# A nanobody against the DUF4898 domain: reading an interface one residue at a time

The site opened on an aspartate. It sat in a loop of the target, just past the end of a β-strand, and in the starting model three binder residues gathered around it: a tyrosine, a phenylalanine and a serine. Around that charged spot lay a mostly greasy surface of strand and helix residues.

The target was a DUF4898 domain-containing protein from the archaeon *Acidianus sulfidivorans*, and the binder was a nanobody. Every structure and every binding result below was computed by a model; none was measured. Numbering is sequential along each chain.

Target sequence: MGKSINRSDDLLMSNKESSIIEALEIAGNYIVCERKRVIPLSMISDYEKFFRFIISKNTTKIHLVIPMSMTADSSKIKNIIESIIPYAEVRVYVSDKIRENIILCSDFS

Starting nanobody: QVQLVESGGGPVEAGGSLRLSCAASGRTSSIYAMAWFRQAPGKEREFLSVLFWSSGRTSIADSVKGRFTMSRDPAKITVYLQMNGLKPEDTAVYYCAADTGSGGLFNADGDDSFDWGQGTQVTVSS

The aspartate was the target's Asp96. In the starting model, the binder's Tyr32 (CDR1) and Ser55 (CDR2) hydrogen-bonded to it, while Phe52 (CDR2) lay against it and against Met68 and Val94. From CDR3, Leu105 filled a nonpolar patch, Phe106 paired backbone to backbone with Val94, and Asp109 formed a salt bridge with Lys78. This design was the first baseline.

## Two serines, in CDR3 and CDR2

Round 1 tested S102T. The binder's Ser102, in CDR3, made only a glancing contact with the target's Tyr30. Predicted binding of the target by this binder after S102T deteriorated, so the baseline stayed. The model gave no trustworthy placement for Thr102, and the contacts did not explain the loss.

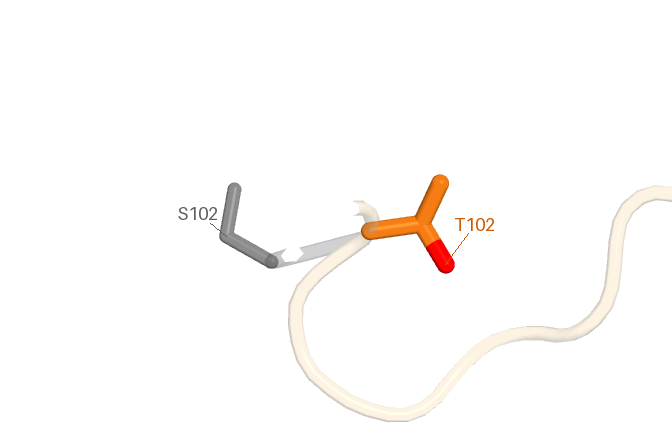
S102T, with the variant laid onto the earlier design's pose, the old side chain gray and the new one orange; no target residue (these would be blue) is close enough to be drawn. These views use one predicted model apiece and draw its polar contacts as dashes; the text counts only contacts that most of the models share.

Round 2 tested S55G. Ser55 in CDR2 hydrogen-bonded to the target's Asp96. Affinity annotation (S55G): a predicted decline from the running best, and the baseline was kept. No reliable pose came back. Glycine has no side chain with which to replace the serine's hydroxyl, so a lost polar partner for Asp96 is the likely reason.

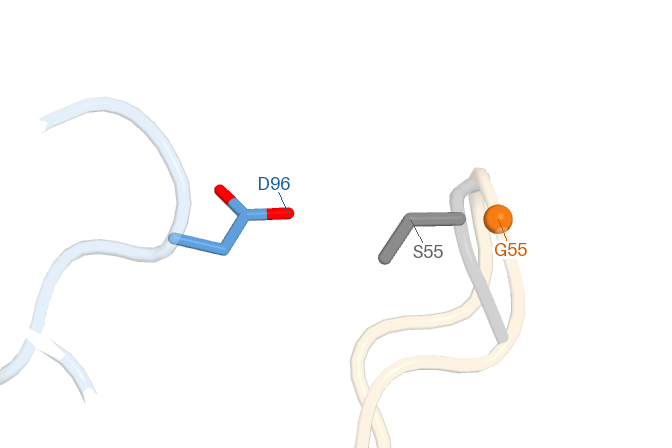
S55G, with the variant laid onto the earlier design's pose and the target's Asp96 drawn.

## The CDR3 leucine

Round 3 tested L105Q. The binder's Leu105 lay against Ile26, Ile31, Val65 and Tyr93 of the target. Logged L105Q: predicted affinity for the target worsened, and the baseline was unchanged. The model could not place Gln105 with confidence. A polar amide probably suited this nonpolar pocket poorly.

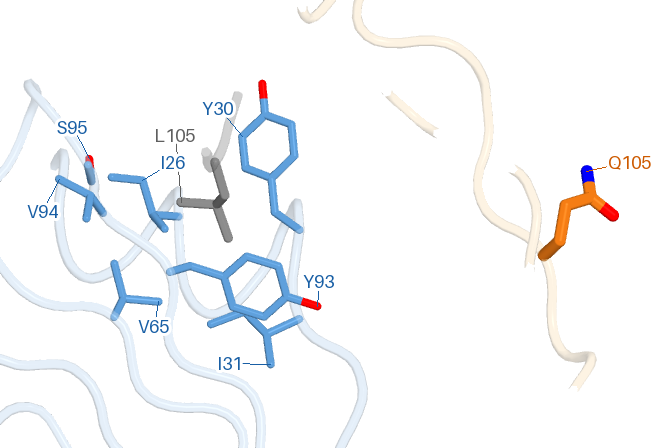
L105Q, with the variant laid onto the earlier design's pose and the target's Ile26, Tyr30, Ile31, Val65, Tyr93, Val94 and Ser95 drawn.

Round 4 tested L105Y at the same position, with the same four target neighbors at stake. L105Y was predicted to make binding weaker, and Leu105 was retained. Again the pose was too uncertain to read contacts from. Tyrosine is larger than leucine and carries a hydroxyl, and either feature may have fitted badly here.

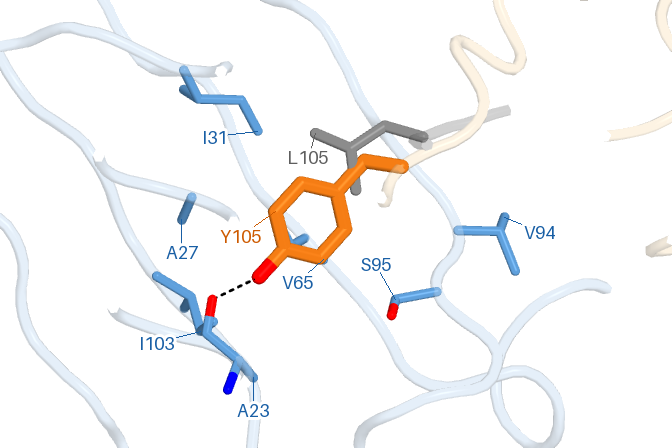
L105Y, with the target's Ala23, Ala27, Ile31, Val65, Val94, Ser95 and Ile103 drawn.

## Aromatic residues of CDR2 and CDR1

Round 5 tested F52H. Phe52 in CDR2 rested on the target's Met68, Val94 and Asp96. Applied to this binder, F52H was predicted to be detrimental to binding the target, so the baseline stood. His52 had no dependable pose. Histidine keeps an aromatic ring but is more polar, which likely made it a weaker partner for Met68 and Val94.

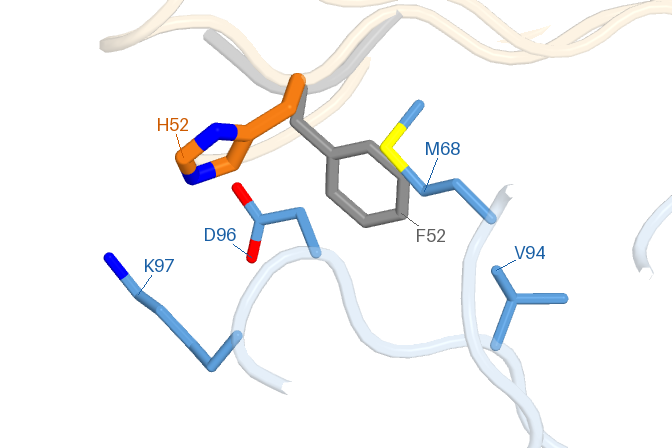
F52H, with the variant laid onto the earlier design's pose and the target's Met68, Val94, Asp96 and Lys97 drawn.

Round 6 tested Y32R. Tyr32 in CDR1 hydrogen-bonded to the target's Asp96. Predicted binding of the target by this binder after Y32R deteriorated, and the tyrosine stayed. Opposite charges might have been expected to help beside Asp96, but the model settled on no clear pose. The target's Lys97 and Arg99 are also in this loop, so repulsion between positive charges is one possible reason.

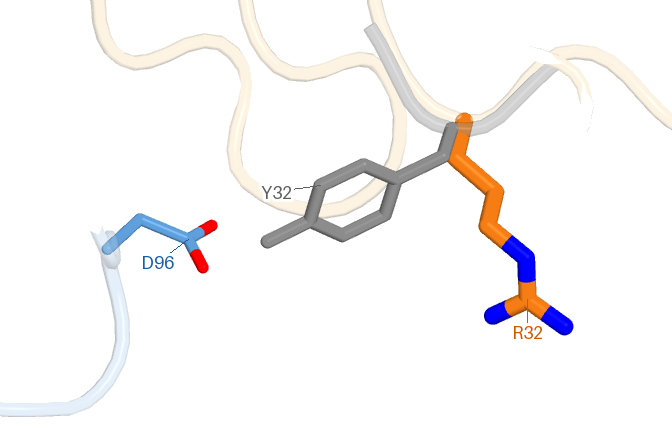
Y32R, with the variant laid onto the earlier design's pose and the target's Asp96 drawn.

Round 7 returned to Phe52 with F52T, putting the same contacts with Met68, Val94 and Asp96 at risk. Affinity annotation (F52T): a predicted decline from the running best, with no change of baseline. Thr52 could not be placed reliably. Threonine is smaller and more polar than phenylalanine, so it probably offered too little nonpolar surface.

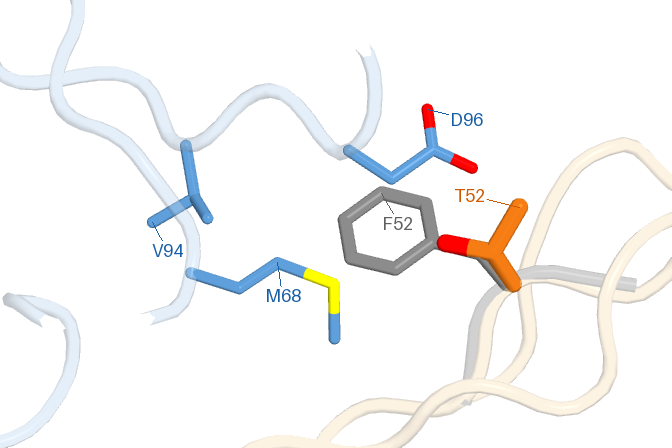
F52T, with the variant laid onto the earlier design's pose and the target's Met68, Val94 and Asp96 drawn.

## CDR3, from Ser102 to Phe114

Round 8 tested F106Y. The backbone of the binder's Phe106 hydrogen-bonded to the backbone of the target's Val94. Logged F106Y: predicted affinity for the target worsened, and Phe106 was kept. No confident placement emerged. A tyrosine could in principle keep a backbone pairing, so the added polar hydroxyl is the likelier source of trouble.

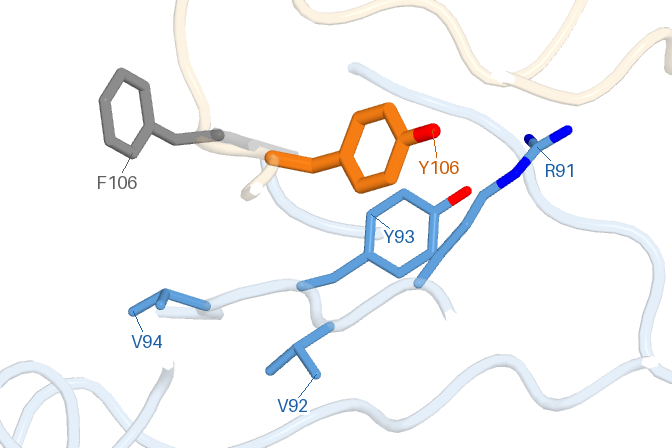
F106Y, with the target's Arg91, Val92, Tyr93 and Val94 drawn.

Round 9 tested S102P, at the serine that only grazed the target's Tyr30. S102P was predicted to make binding much stronger, and the variant became the new baseline. Pro102 now lay against the target's Ile26. Exchanging a small polar side chain for a nonpolar one beside an isoleucine plausibly contributed.

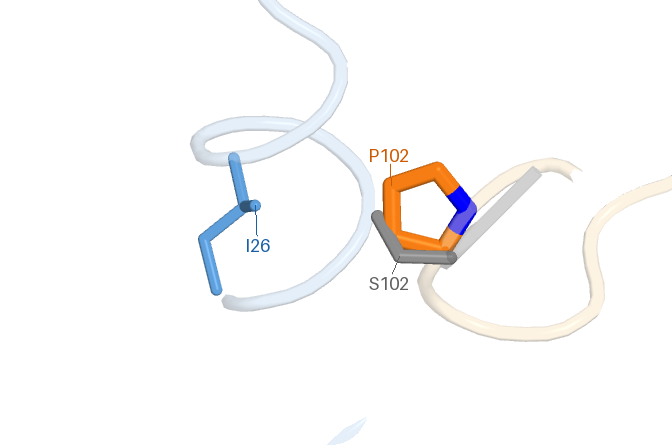
S102P, with the old binder laid onto the new pose and the target's Ile26 drawn.

Round 10, now built on the Pro102 design, tested F114D. Phe114, late in CDR3, had no steady contact with the target. Applied to this binder, F114D was predicted to be strongly detrimental to binding the target, and the baseline held. The model found no pose it could stand behind. With no target contact to lose, the damage may have been within the nanobody, where a charge replaced a nonpolar ring.

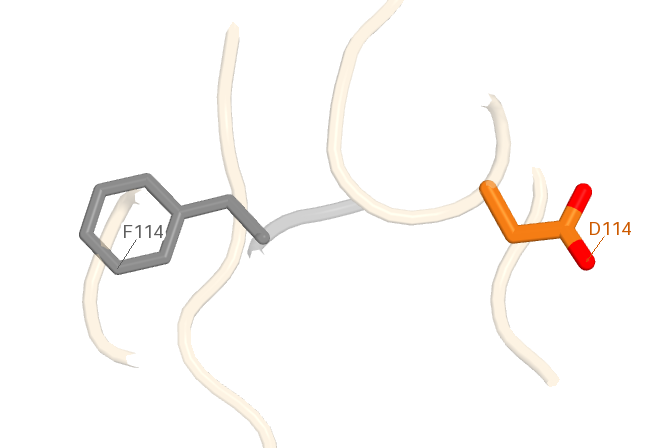
F114D, with the variant laid onto the earlier design's pose; no target residue is close enough to be drawn.

Round 11 tested L105F. In the Pro102 baseline, Leu105 touched the target's Ala23, Leu24, Val65 and Tyr93. Predicted binding of the target by this binder after L105F deteriorated sharply, so leucine stayed. Phe105 kept Val65 and Tyr93 and reached Ser95, but lost Ala23 and Leu24; elsewhere, the binder's Asp62 came against Ala72. The bulkier ring probably could not sit where leucine had.

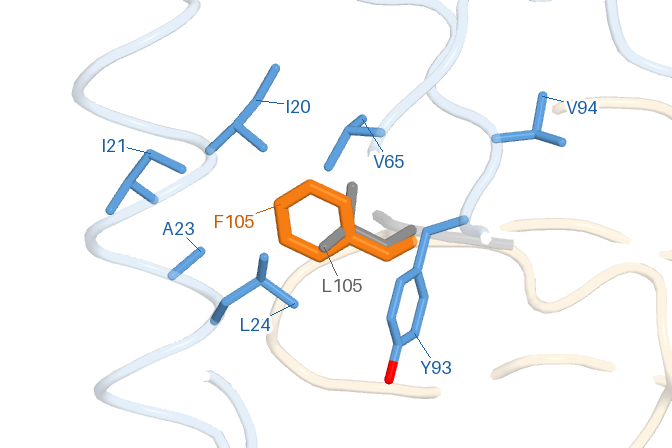
L105F, with the target's Ile20, Ile21, Ala23, Leu24, Val65, Tyr93 and Val94 drawn.

Round 12 tested F106L. Phe106 now both paired with Val94 through its backbone and rested its side chain on that residue. Affinity annotation (F106L): a large predicted decline from the running best, and Phe106 remained. The pose was not dependable. Leucine is nonpolar too, so the loss of the aromatic ring is the likely cause.

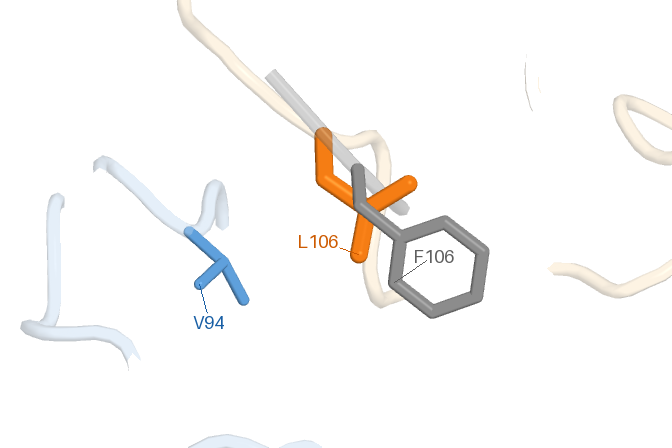
F106L, with the target's Val94 drawn.

## CDR1 beside the aspartate

Round 13 tested Y32F, which removed the hydroxyl from the tyrosine that hydrogen-bonded to the target's Asp96. Logged Y32F: predicted affinity for the target improved by a large margin, and this variant became the baseline, now carrying Phe32 and Pro102. Phe32 itself had no steady target contact, while the binder's Phe52 gained one with Ser95. Perhaps the hydroxyl had cost more in shed water than its hydrogen bond repaid, though the contacts alone do not settle it.

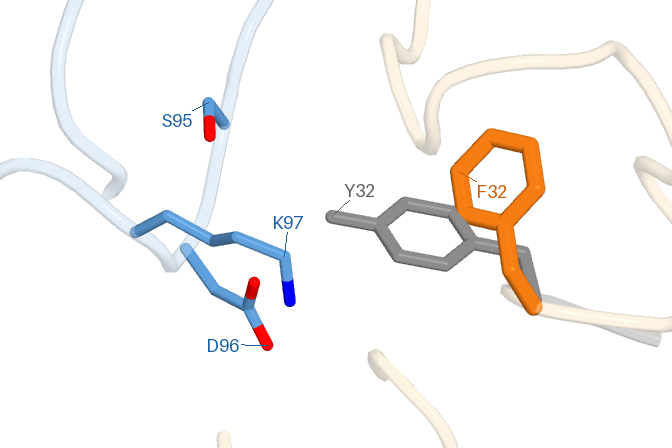
Y32F, with the target's Ser95, Asp96 and Lys97 drawn.

## CDR3 and CDR2 around the new baseline

Round 14 repeated L105F on this baseline, where Leu105 again met Ala23, Leu24, Val65 and Tyr93 of the target. L105F was predicted to make binding much weaker, and the baseline was unchanged. Phe105 touched more residues than leucine had: Ile26, Ala27, Tyr30, Ile31, Val65, Tyr93 and Ser95. Yet Phe106 lost its side-chain contact with Val94, so the larger ring may have disturbed its neighbor.

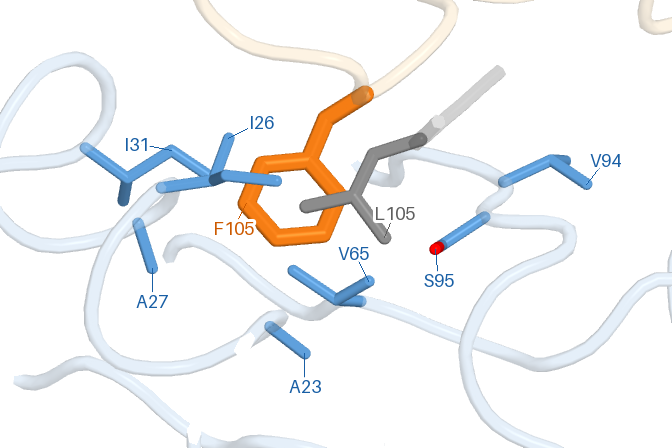
L105F on the later baseline, with the target's Ala23, Ile26, Ala27, Ile31, Val65, Val94 and Ser95 drawn.

Round 15 tested S54R. Ser54 in CDR2 only brushed the target's Asp96. Applied to this binder, S54R was predicted to be severely detrimental to binding the target, and the serine stayed. Arg54 made just a faint contact with Lys97, and Phe52 lost its contact with Ser95. Two positive charges near each other probably contributed.

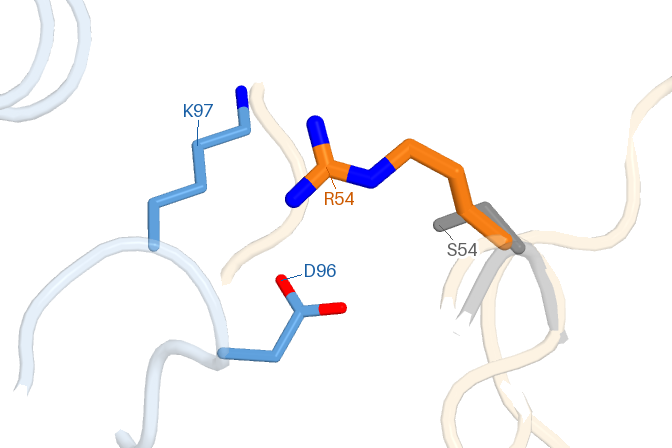
S54R, with the target's Asp96 and Lys97 drawn.

Round 16 tested A108L. Ala108 in CDR3 scarcely met the target's Ser74. Predicted binding of the target by this binder after A108L remained comparable, and the baseline was retained. Leu108 paired backbone to backbone with Val92 and lay against Val92 and Val94. Meanwhile Phe106 lost its side-chain contact with Val94, and Ser59 exchanged its hydrogen bond to the backbone of Met68 for simple packing on that residue. Asp62 moved from near Asp73 onto Ala72. The gains and losses appear to have roughly cancelled.

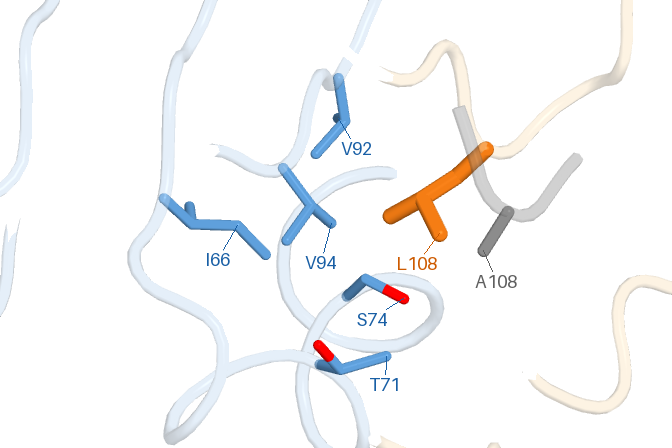
A108L, with the target's Ile66, Thr71, Ser74, Val92 and Val94 drawn.

## The design that stood at the end

The best design carried Y32F + S102P and was predicted to bind far better than the starting nanobody.

Final nanobody: QVQLVESGGGPVEAGGSLRLSCAASGRTSSIFAMAWFRQAPGKEREFLSVLFWSSGRTSIADSVKGRFTMSRDPAKITVYLQMNGLKPEDTAVYYCAADTGPGGLFNADGDDSFDWGQGTQVTVSS

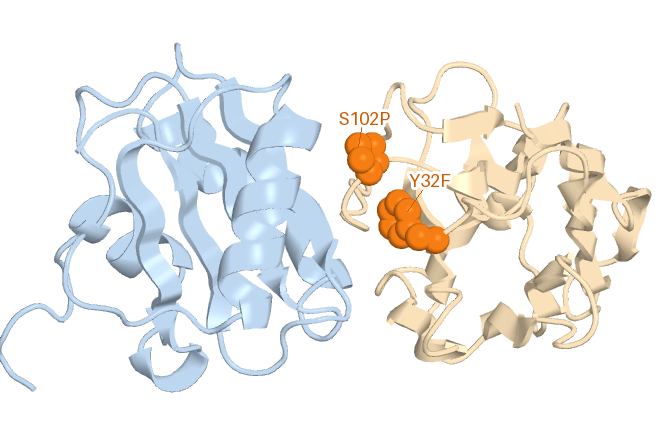
The whole final complex, with the target pale blue, the binder pale orange and the side chains that differ from the start shown as orange spheres.

## What this target wants from a binder

The predictions favor a nonpolar core from CDR3. Position 105 wants leucine: glutamine, tyrosine and phenylalanine all did worse, and phenylalanine did so even when it touched more residues. Position 106 wants phenylalanine against Val94, since neither an added hydroxyl nor a leucine was tolerated. Position 102 favors proline near Ile26, but threonine's failure there remains unexplained.

Around Asp96, they favor Ser55 for its hydrogen bond and a large nonpolar ring at position 52. Position 32 favors phenylalanine over tyrosine, and arginine fared poorly. Avoid adding positive charge near Lys97 and Arg99, as arginine at positions 32 and 54 was predicted to hurt. Avoid a charge at position 114 too, even though it does not touch the target.

Position 108 appears permissive, at least toward leucine. Ser59, which hydrogen-bonds to Thr71 and the backbone of Met68, and Asp109, which pairs with Lys78, were never varied. Keeping them is sensible chemistry, but their worth here is untested even by prediction.